The surface this binder covers is a helix and the neighbouring strands of an ACT domain-containing protein from Pseudomonadota, where hydrophobic side chains lie among charged ones. The binder is a 64-residue minibinder that meets this surface with two helices.

The target sequence, possibly one domain of the protein: VLLRDLARSGRLARLRVRLKDQPGQLFHVARVFHEQNVNIIEVYHQRVFTTLPAKGLITDIECETRDAAHLDRLMAALVREGYDVSRVELA

The starting binder: NLSSGLSRRARLEALERGFEEALAAIRRRIERARRAGLVDEEFEREIRELRKEMISAFLEAAND

Every structure and outcome here is a computed prediction, and none has been tested by experiment. Substitutions are always in the binder, and each mutant is made from and compared with the current lead, initially the starting design.

Would methionine in place of Glu20, glutamine in place of Glu44 and leucine in place of Ala62 make binding worse or better?

Far worse, by prediction. Position 20, in the first helix, trades a hydrogen bond to target His45 for packing against target Val43. In the second helix, position 44 leaves target Val1, while Leu62 still meets target Phe27. No single substitution can be blamed.

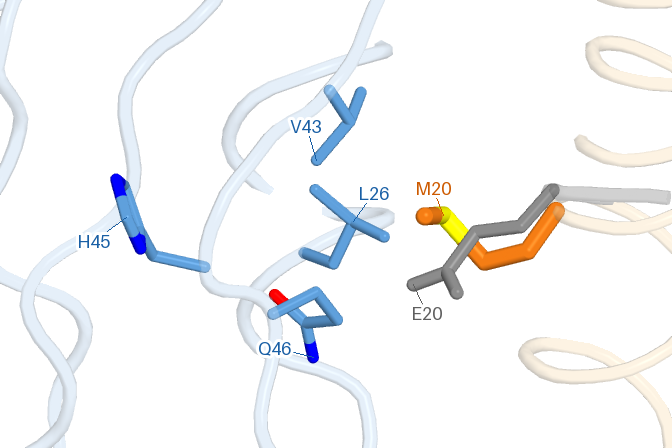
Methionine in place of Glu20 near target Val43 and His45, with the old side chain gray, the new one orange and target residues blue. The close-ups each come from a single predicted structure, whose polar contacts are dashed; the discussion ignores those that don't recur across predictions.

Does threonine in place of Arg51 reduce how well the binder holds onto the target?

Yes, the predicted hold is reduced. The long arginine reaches from the second helix to target Asn39 and Ile41. Threonine meets target Val43 instead, the binder shifts, and its Glu16 leaves target Leu26. The longer side chain may help position the binder.

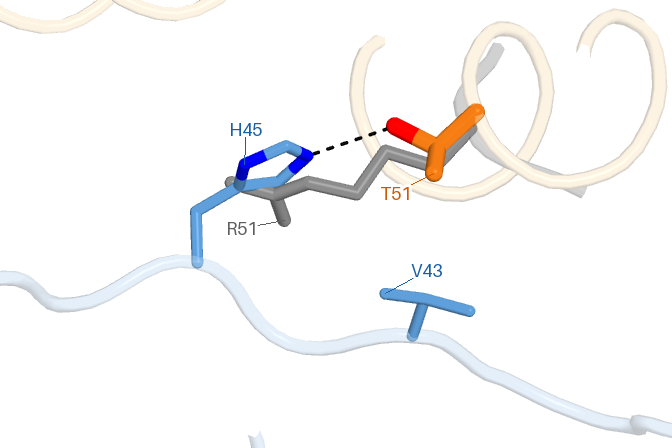
Threonine in place of Arg51 near target Val43 and His45, with the old binder overlaid on the new pose.

What happens to complex formation with isoleucine in place of Leu23, leucine in place of Ile30 and phenylalanine in place of Arg34?

It is predicted to be strongly disfavoured, and the binder cannot be placed reliably. Of these first-helix residues, only Leu23 has steady partners in the current lead, target Glu42 and Val43. Isoleucine's different branching may fit that strand poorly, though its effect is not isolated.

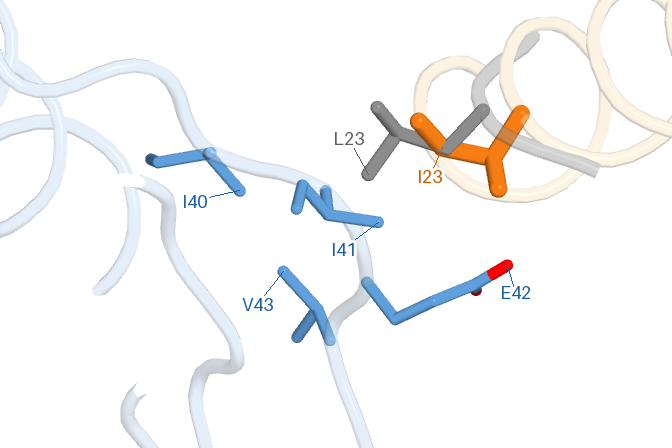
Isoleucine in place of Leu23, overlaid on the earlier pose beside target Ile40 to Val43.

Hypothetically, would methionine in place of Asn63 make this a worse binder or a better one?

Neither, as modelled. Near the end of the second helix, a hydrogen bond to target Arg31 gives way to a glancing touch, and binder Arg51 leaves target Asn39. Both contacts appear dispensable, and the starting design remains the current lead.

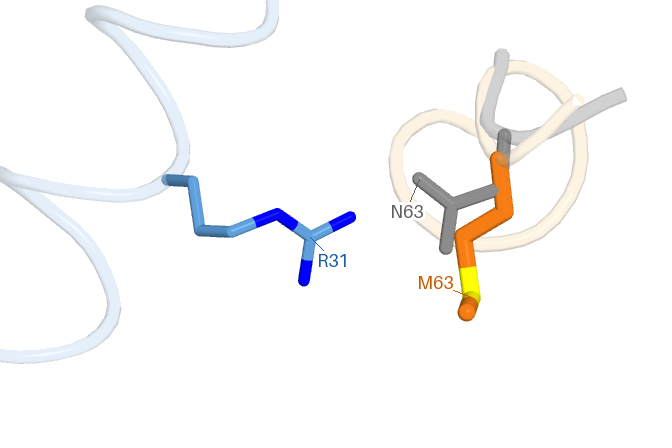
Methionine in place of Asn63 beside target Arg31.

Do asparagine in place of Glu20 and arginine in place of Leu59 loosen the binder's hold?

Yes, the expected hold is much weaker, with no dependable bound arrangement. In the current lead, Leu59 nestles among target Phe27, Ala30, Arg31 and His34. A positive charge there, beside target Arg31, is a plausible cause, although replacing the glutamate that bonds to target His45 may contribute.

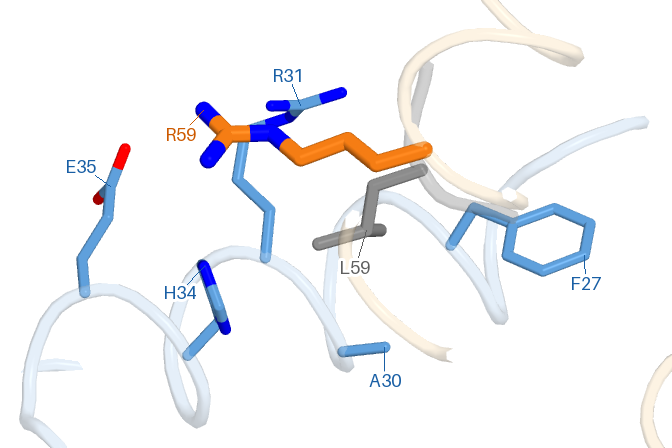
Arginine in place of Leu59, overlaid on the earlier pose near target Phe27, Ala30, Arg31 and His34.

How does asparagine in place of Glu16 affect complex formation?

Formation is predicted to be strongly disfavoured. Glu16 lies against target Leu26 and Phe27, and the mutant has no convincing position on the target. Even a charged residue can pack through its carbon stem, and asparagine's may be too short.

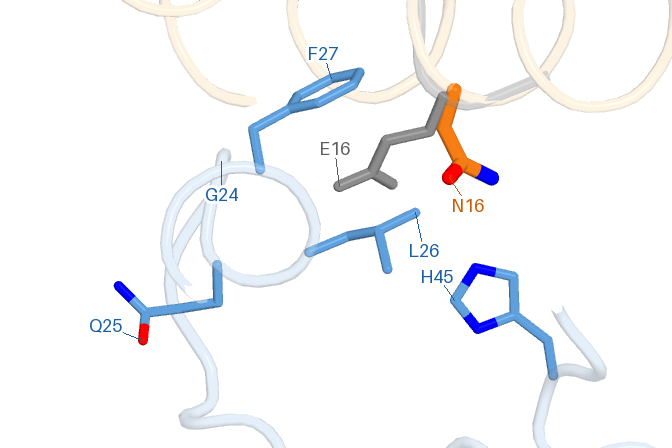
Asparagine in place of Glu16, overlaid on the earlier pose near target Leu26 and Phe27.

Would leucine in place of Glu44 and threonine in place of Ser56 worsen or improve binding?

Neither: predicted binding is about the same. Position 44 loses its contact with target Val1, position 56 still only grazes target His34, and binder Arg51 again leaves target Asn39. Both second-helix sites seem peripheral, and neither substitution is kept.

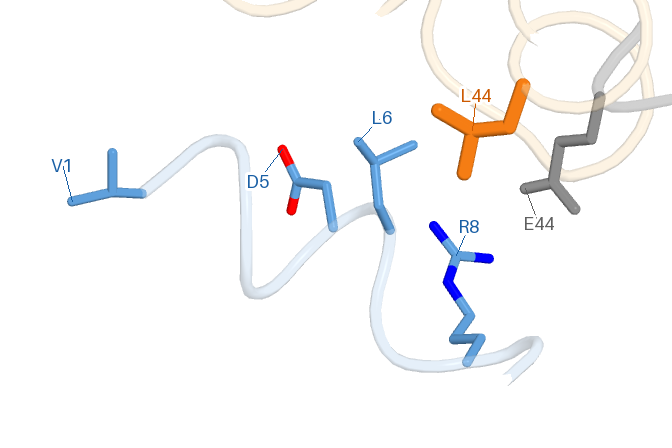
Leucine in place of Glu44 near target Val1, Asp5, Leu6 and Arg8.

Does glutamate in place of Ala62 weaken the hold on the target?

Yes, the predicted hold is far weaker. Glutamate keeps alanine's contact with target Phe27 and adds a salt bridge to target Arg31, while binder Arg51 loses the contact already seen to be dispensable. The contacts do not explain this result, but a larger, charged group may be costly against the aromatic ring.

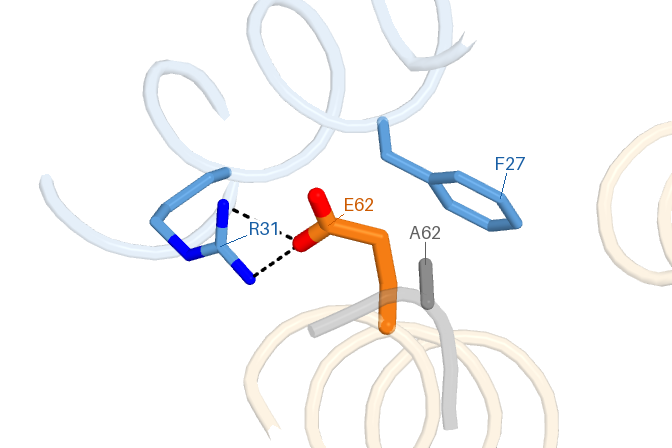
Glutamate in place of Ala62 beside target Phe27 and Arg31.

What does valine in place of Ile55 do to complex formation?

It is predicted to disfavour it. Isoleucine reaches from the second helix to target Ile40, whereas valine, one carbon smaller, only brushes target His34. Binder Lys52 takes over from Arg51 at target Asn39, and binder Leu12 leaves target Pro23. In this setting, valine seems to pack less well.

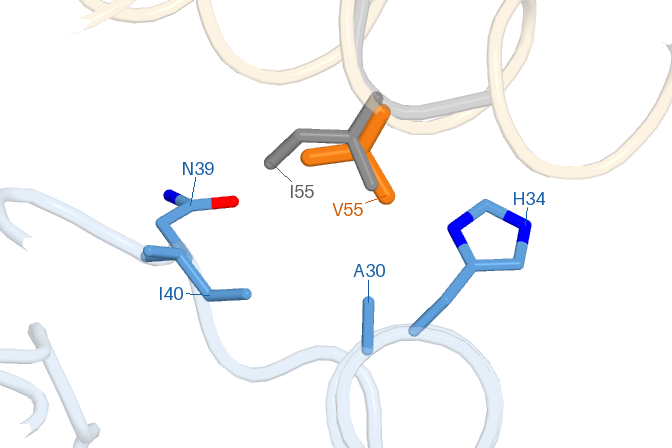
Valine in place of Ile55 near target His34, Asn39 and Ile40.

Would binding be worse or better with lysine in place of Glu16 and glutamate in place of Lys52?

Far worse, the prediction says, and the binder's placement becomes uncertain. Both substitutions reverse a charge. In the current lead, Lys52 hardly meets target Asn39, while Glu16 rests on target Leu26 and Phe27 and is sensitive to replacement. That makes position 16 a suspect without clearing position 52.

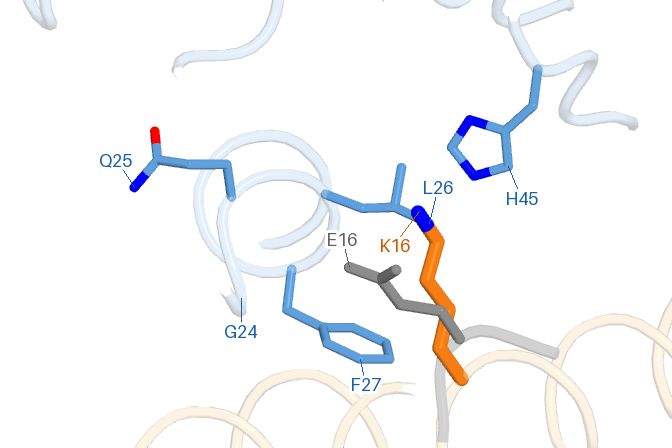
Lysine in place of Glu16, overlaid on the earlier pose near target Leu26, Phe27 and His45.

Is the hold reduced by isoleucine in place of Leu12 and glutamate in place of Lys52?

Yes, the modelled hold drops sharply, and no trustworthy complex emerges. Leu12 covers Pro23 and Gly24 in a target loop, a fit that may depend on leucine's shape. However, this mutant shares Glu52 with the previous one, so either substitution could be responsible.

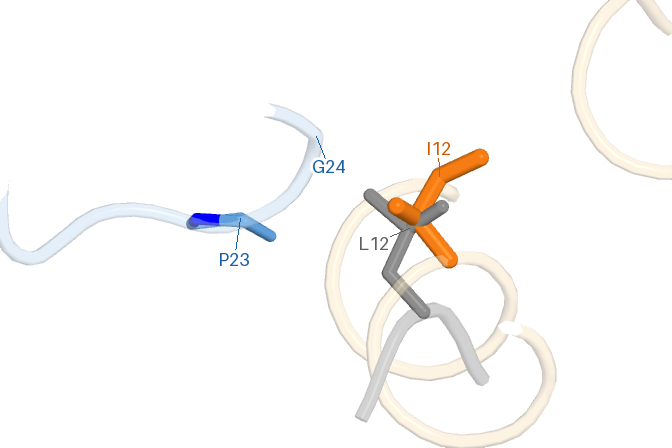
Isoleucine in place of Leu12 beside target Pro23 and Gly24.

How does complex formation respond to arginine in place of Glu13?

It is predicted to be favoured. The glutamate has no steady partner, but arginine reaches from the first helix to form a salt bridge with target Asp21 and lie against target Pro23. Its length and positive charge probably both suit this spot. This mutant becomes the current lead.

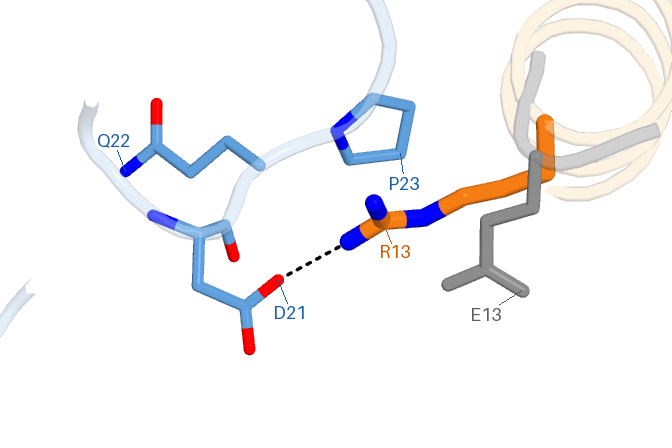
Arginine in place of Glu13 near target Asp21, Gln22 and Pro23.

Would proline in place of Leu2, valine in place of Ala14 and leucine in place of Glu20 make binding worse or better?

Better, by prediction, and all three are carried forward. Positions 2 and 14 have no lasting target contact before or after. Leu20 gives up the hydrogen bond to target His45 but packs against both that ring and target Val43, whereas the earlier methionine rests only on the valine. This hydrophobic fit is a likely contributor, though it is not tested alone.

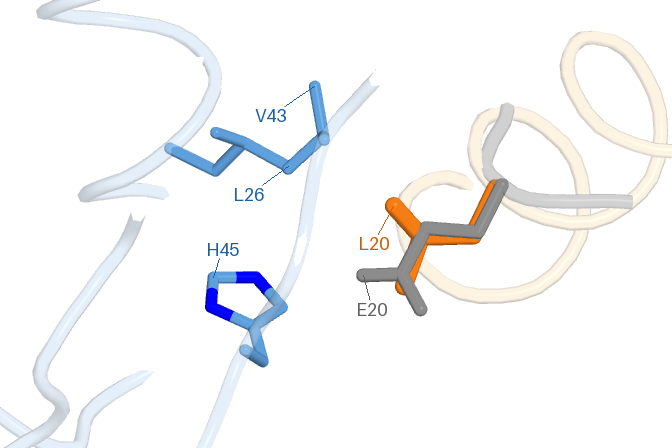
Leucine in place of Glu20 near target Leu26, Val43 and His45.

Does serine in place of Glu44 lessen the binder's hold?

No, the computed hold is essentially unaffected. Glutamate here only skims target Leu2 and Leu3, while serine touches target Val1 and hydrogen-bonds to its backbone. Binder Arg48 also comes near the like charge of target Arg11, perhaps offsetting any gain. The substitution is not kept.

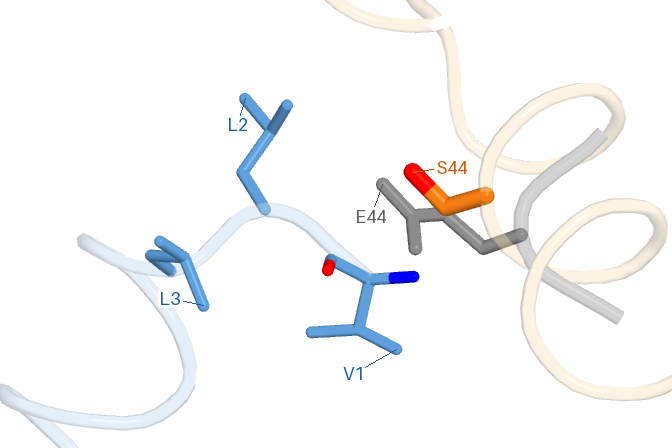
Serine in place of Glu44 near target Val1, Leu2 and Leu3.

What is the effect on complex formation of valine in place of Ile30 and valine in place of Ile55?

Formation is predicted to be favoured, and both join the current lead. Position 30 still has no steady target contact. Position 55 moves from target Ile40 to target His34, and binder Leu23 picks up target Ile40. Since Val55 alone is harmful in the starting design, its effect seems to depend on Val30 or on the substitutions adopted since.

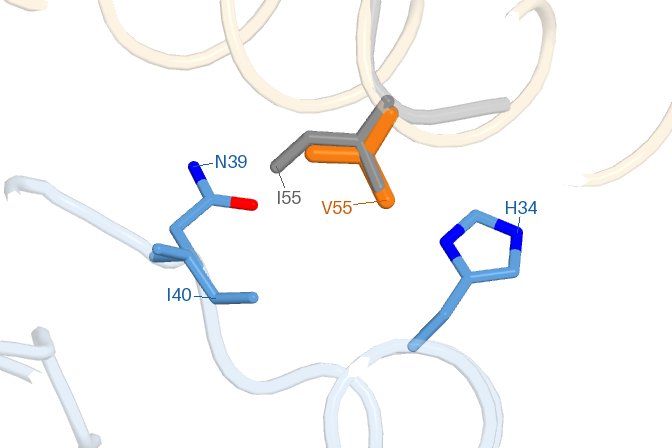
Valine in place of Ile55 beside target His34, Asn39 and Ile40.

Would alanine in place of Arg9 make the binder worse or better?

Neither, as modelled, so the current lead stays. Alanine touches target Pro23 as arginine does, suggesting that a long, charged side chain is unnecessary here. Binder Glu16 loses contact with target Phe27 at no evident cost.

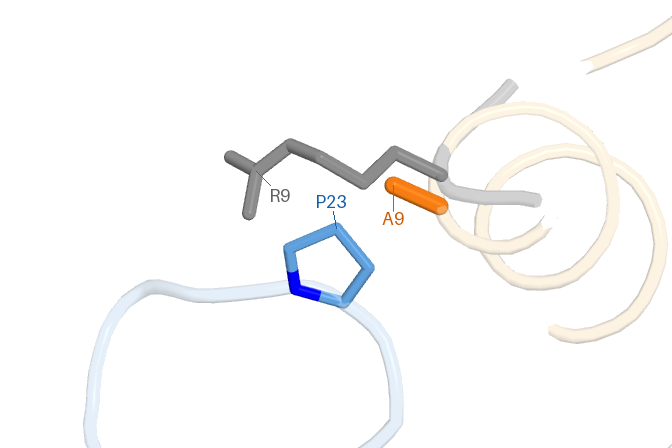
Alanine in place of Arg9 beside target Pro23.

Do phenylalanine in place of Leu23, leucine in place of Arg34 and tyrosine in place of Ser56 reduce the hold?

Yes, the predicted hold is greatly reduced, leaving no clear binding position. In the current lead, Leu23 fits against target Ile40 and Val43, Arg34 meets target Leu2, and Ser56 grazes target His34. An aromatic ring at position 23 may crowd the strand, but the other substitutions could also matter.

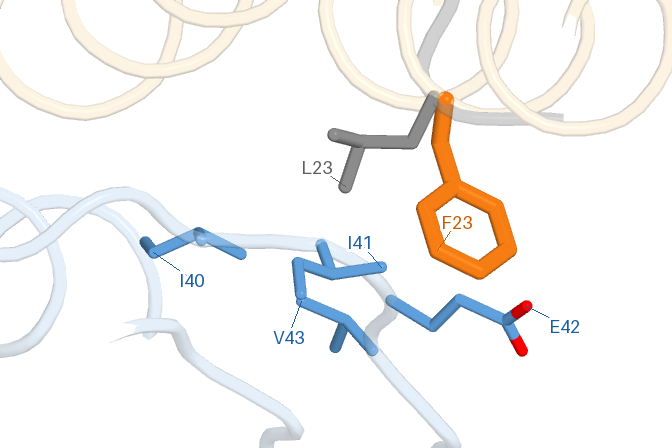
Phenylalanine in place of Leu23, overlaid on the earlier pose beside target Ile40 to Val43.

How does complex formation fare with threonine in place of Arg34, lysine in place of Arg51 and proline in place of Val55?

It is predicted to be strongly disfavoured, with no reliable docking. The original residues touch target Leu2, Ile41 and His34, respectively. Proline cannot donate a backbone hydrogen bond and may distort the second helix, though its share of the loss is unknown.

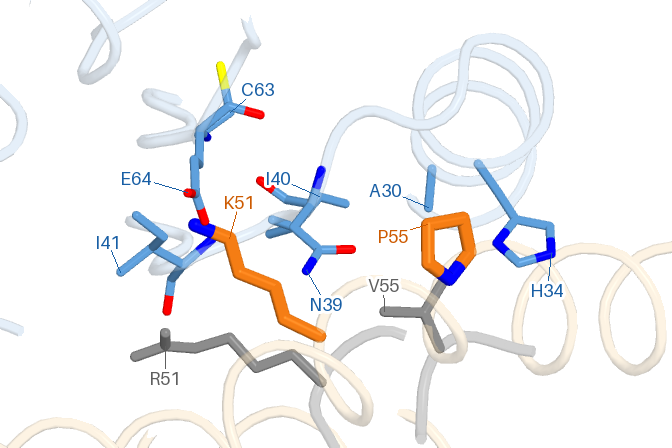
Lysine in place of Arg51 and proline in place of Val55, overlaid on the earlier pose near target His34, Ile40 and Ile41.

Would proline in place of Leu15 and alanine in place of Glu16 make binding worse or better?

Far worse, by prediction. Both original residues lie against target Phe27, whereas Pro15 has no steady partner and Ala16 scarcely reaches target Leu26. The binder shifts, gaining contacts through its Val55 and Phe58 but losing others through its Arg13, Phe19 and Leu23. Helix distortion and lost packing may both contribute.

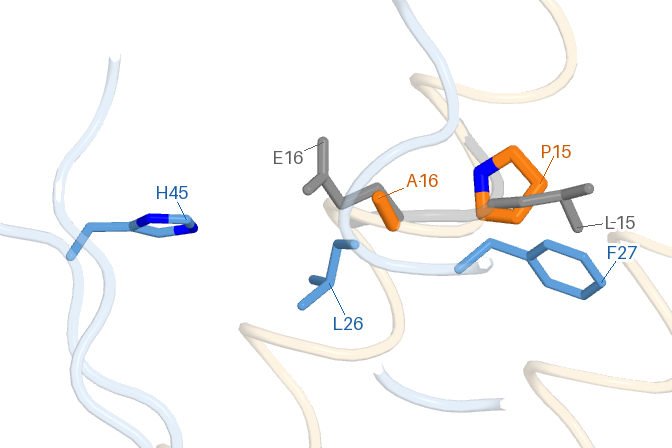
Proline in place of Leu15 and alanine in place of Glu16 near target Leu26, Phe27 and His45.

Which design is best overall?

It carries proline in place of Leu2, arginine in place of Glu13, valine in place of Ala14, leucine in place of Glu20, and valine in place of both Ile30 and Ile55. It is predicted to bind far better than the starting design, with a confidently modelled interface.

Its sequence: NPSSGLSRRARLRVLERGFLEALAAIRRRVERARRAGLVDEEFEREIRELRKEMVSAFLEAAND

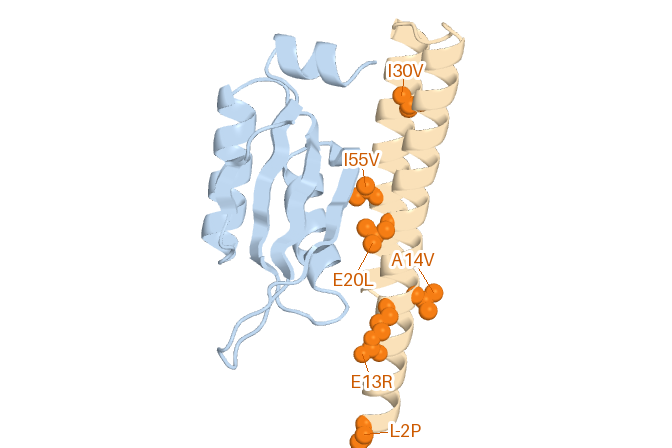
The final complex, with the target pale blue, the binder pale orange and side chains that differ from the start as orange spheres.

What does this target want from a binder?

The predictions favour largely hydrophobic packing around target Phe27, supplied by binder Leu15, Glu16, Phe19, Phe58, Leu59 and Ala62. Along the target strand bearing Ile40, Val43 and His45, they favour leucines at binder positions 20 and 23, with Arg51 reaching target Ile41. At the loop around target Pro23, they favour keeping binder Leu12 and placing arginine at 13, although its salt bridge does not persist in the final design. Position 55 suits a branched hydrophobic residue whose best size depends on the rest of the binder, while positions 9, 44 and 63 tolerate some change.

Single substitutions argue against asparagine at 16, threonine at 51 and glutamate at 62, even though the last adds a salt bridge. Less certainly, because they come with other substitutions, the predictions also discourage prolines within the helices, arginine at 59, isoleucine or phenylalanine at 23, and charge reversals at 16 or 52.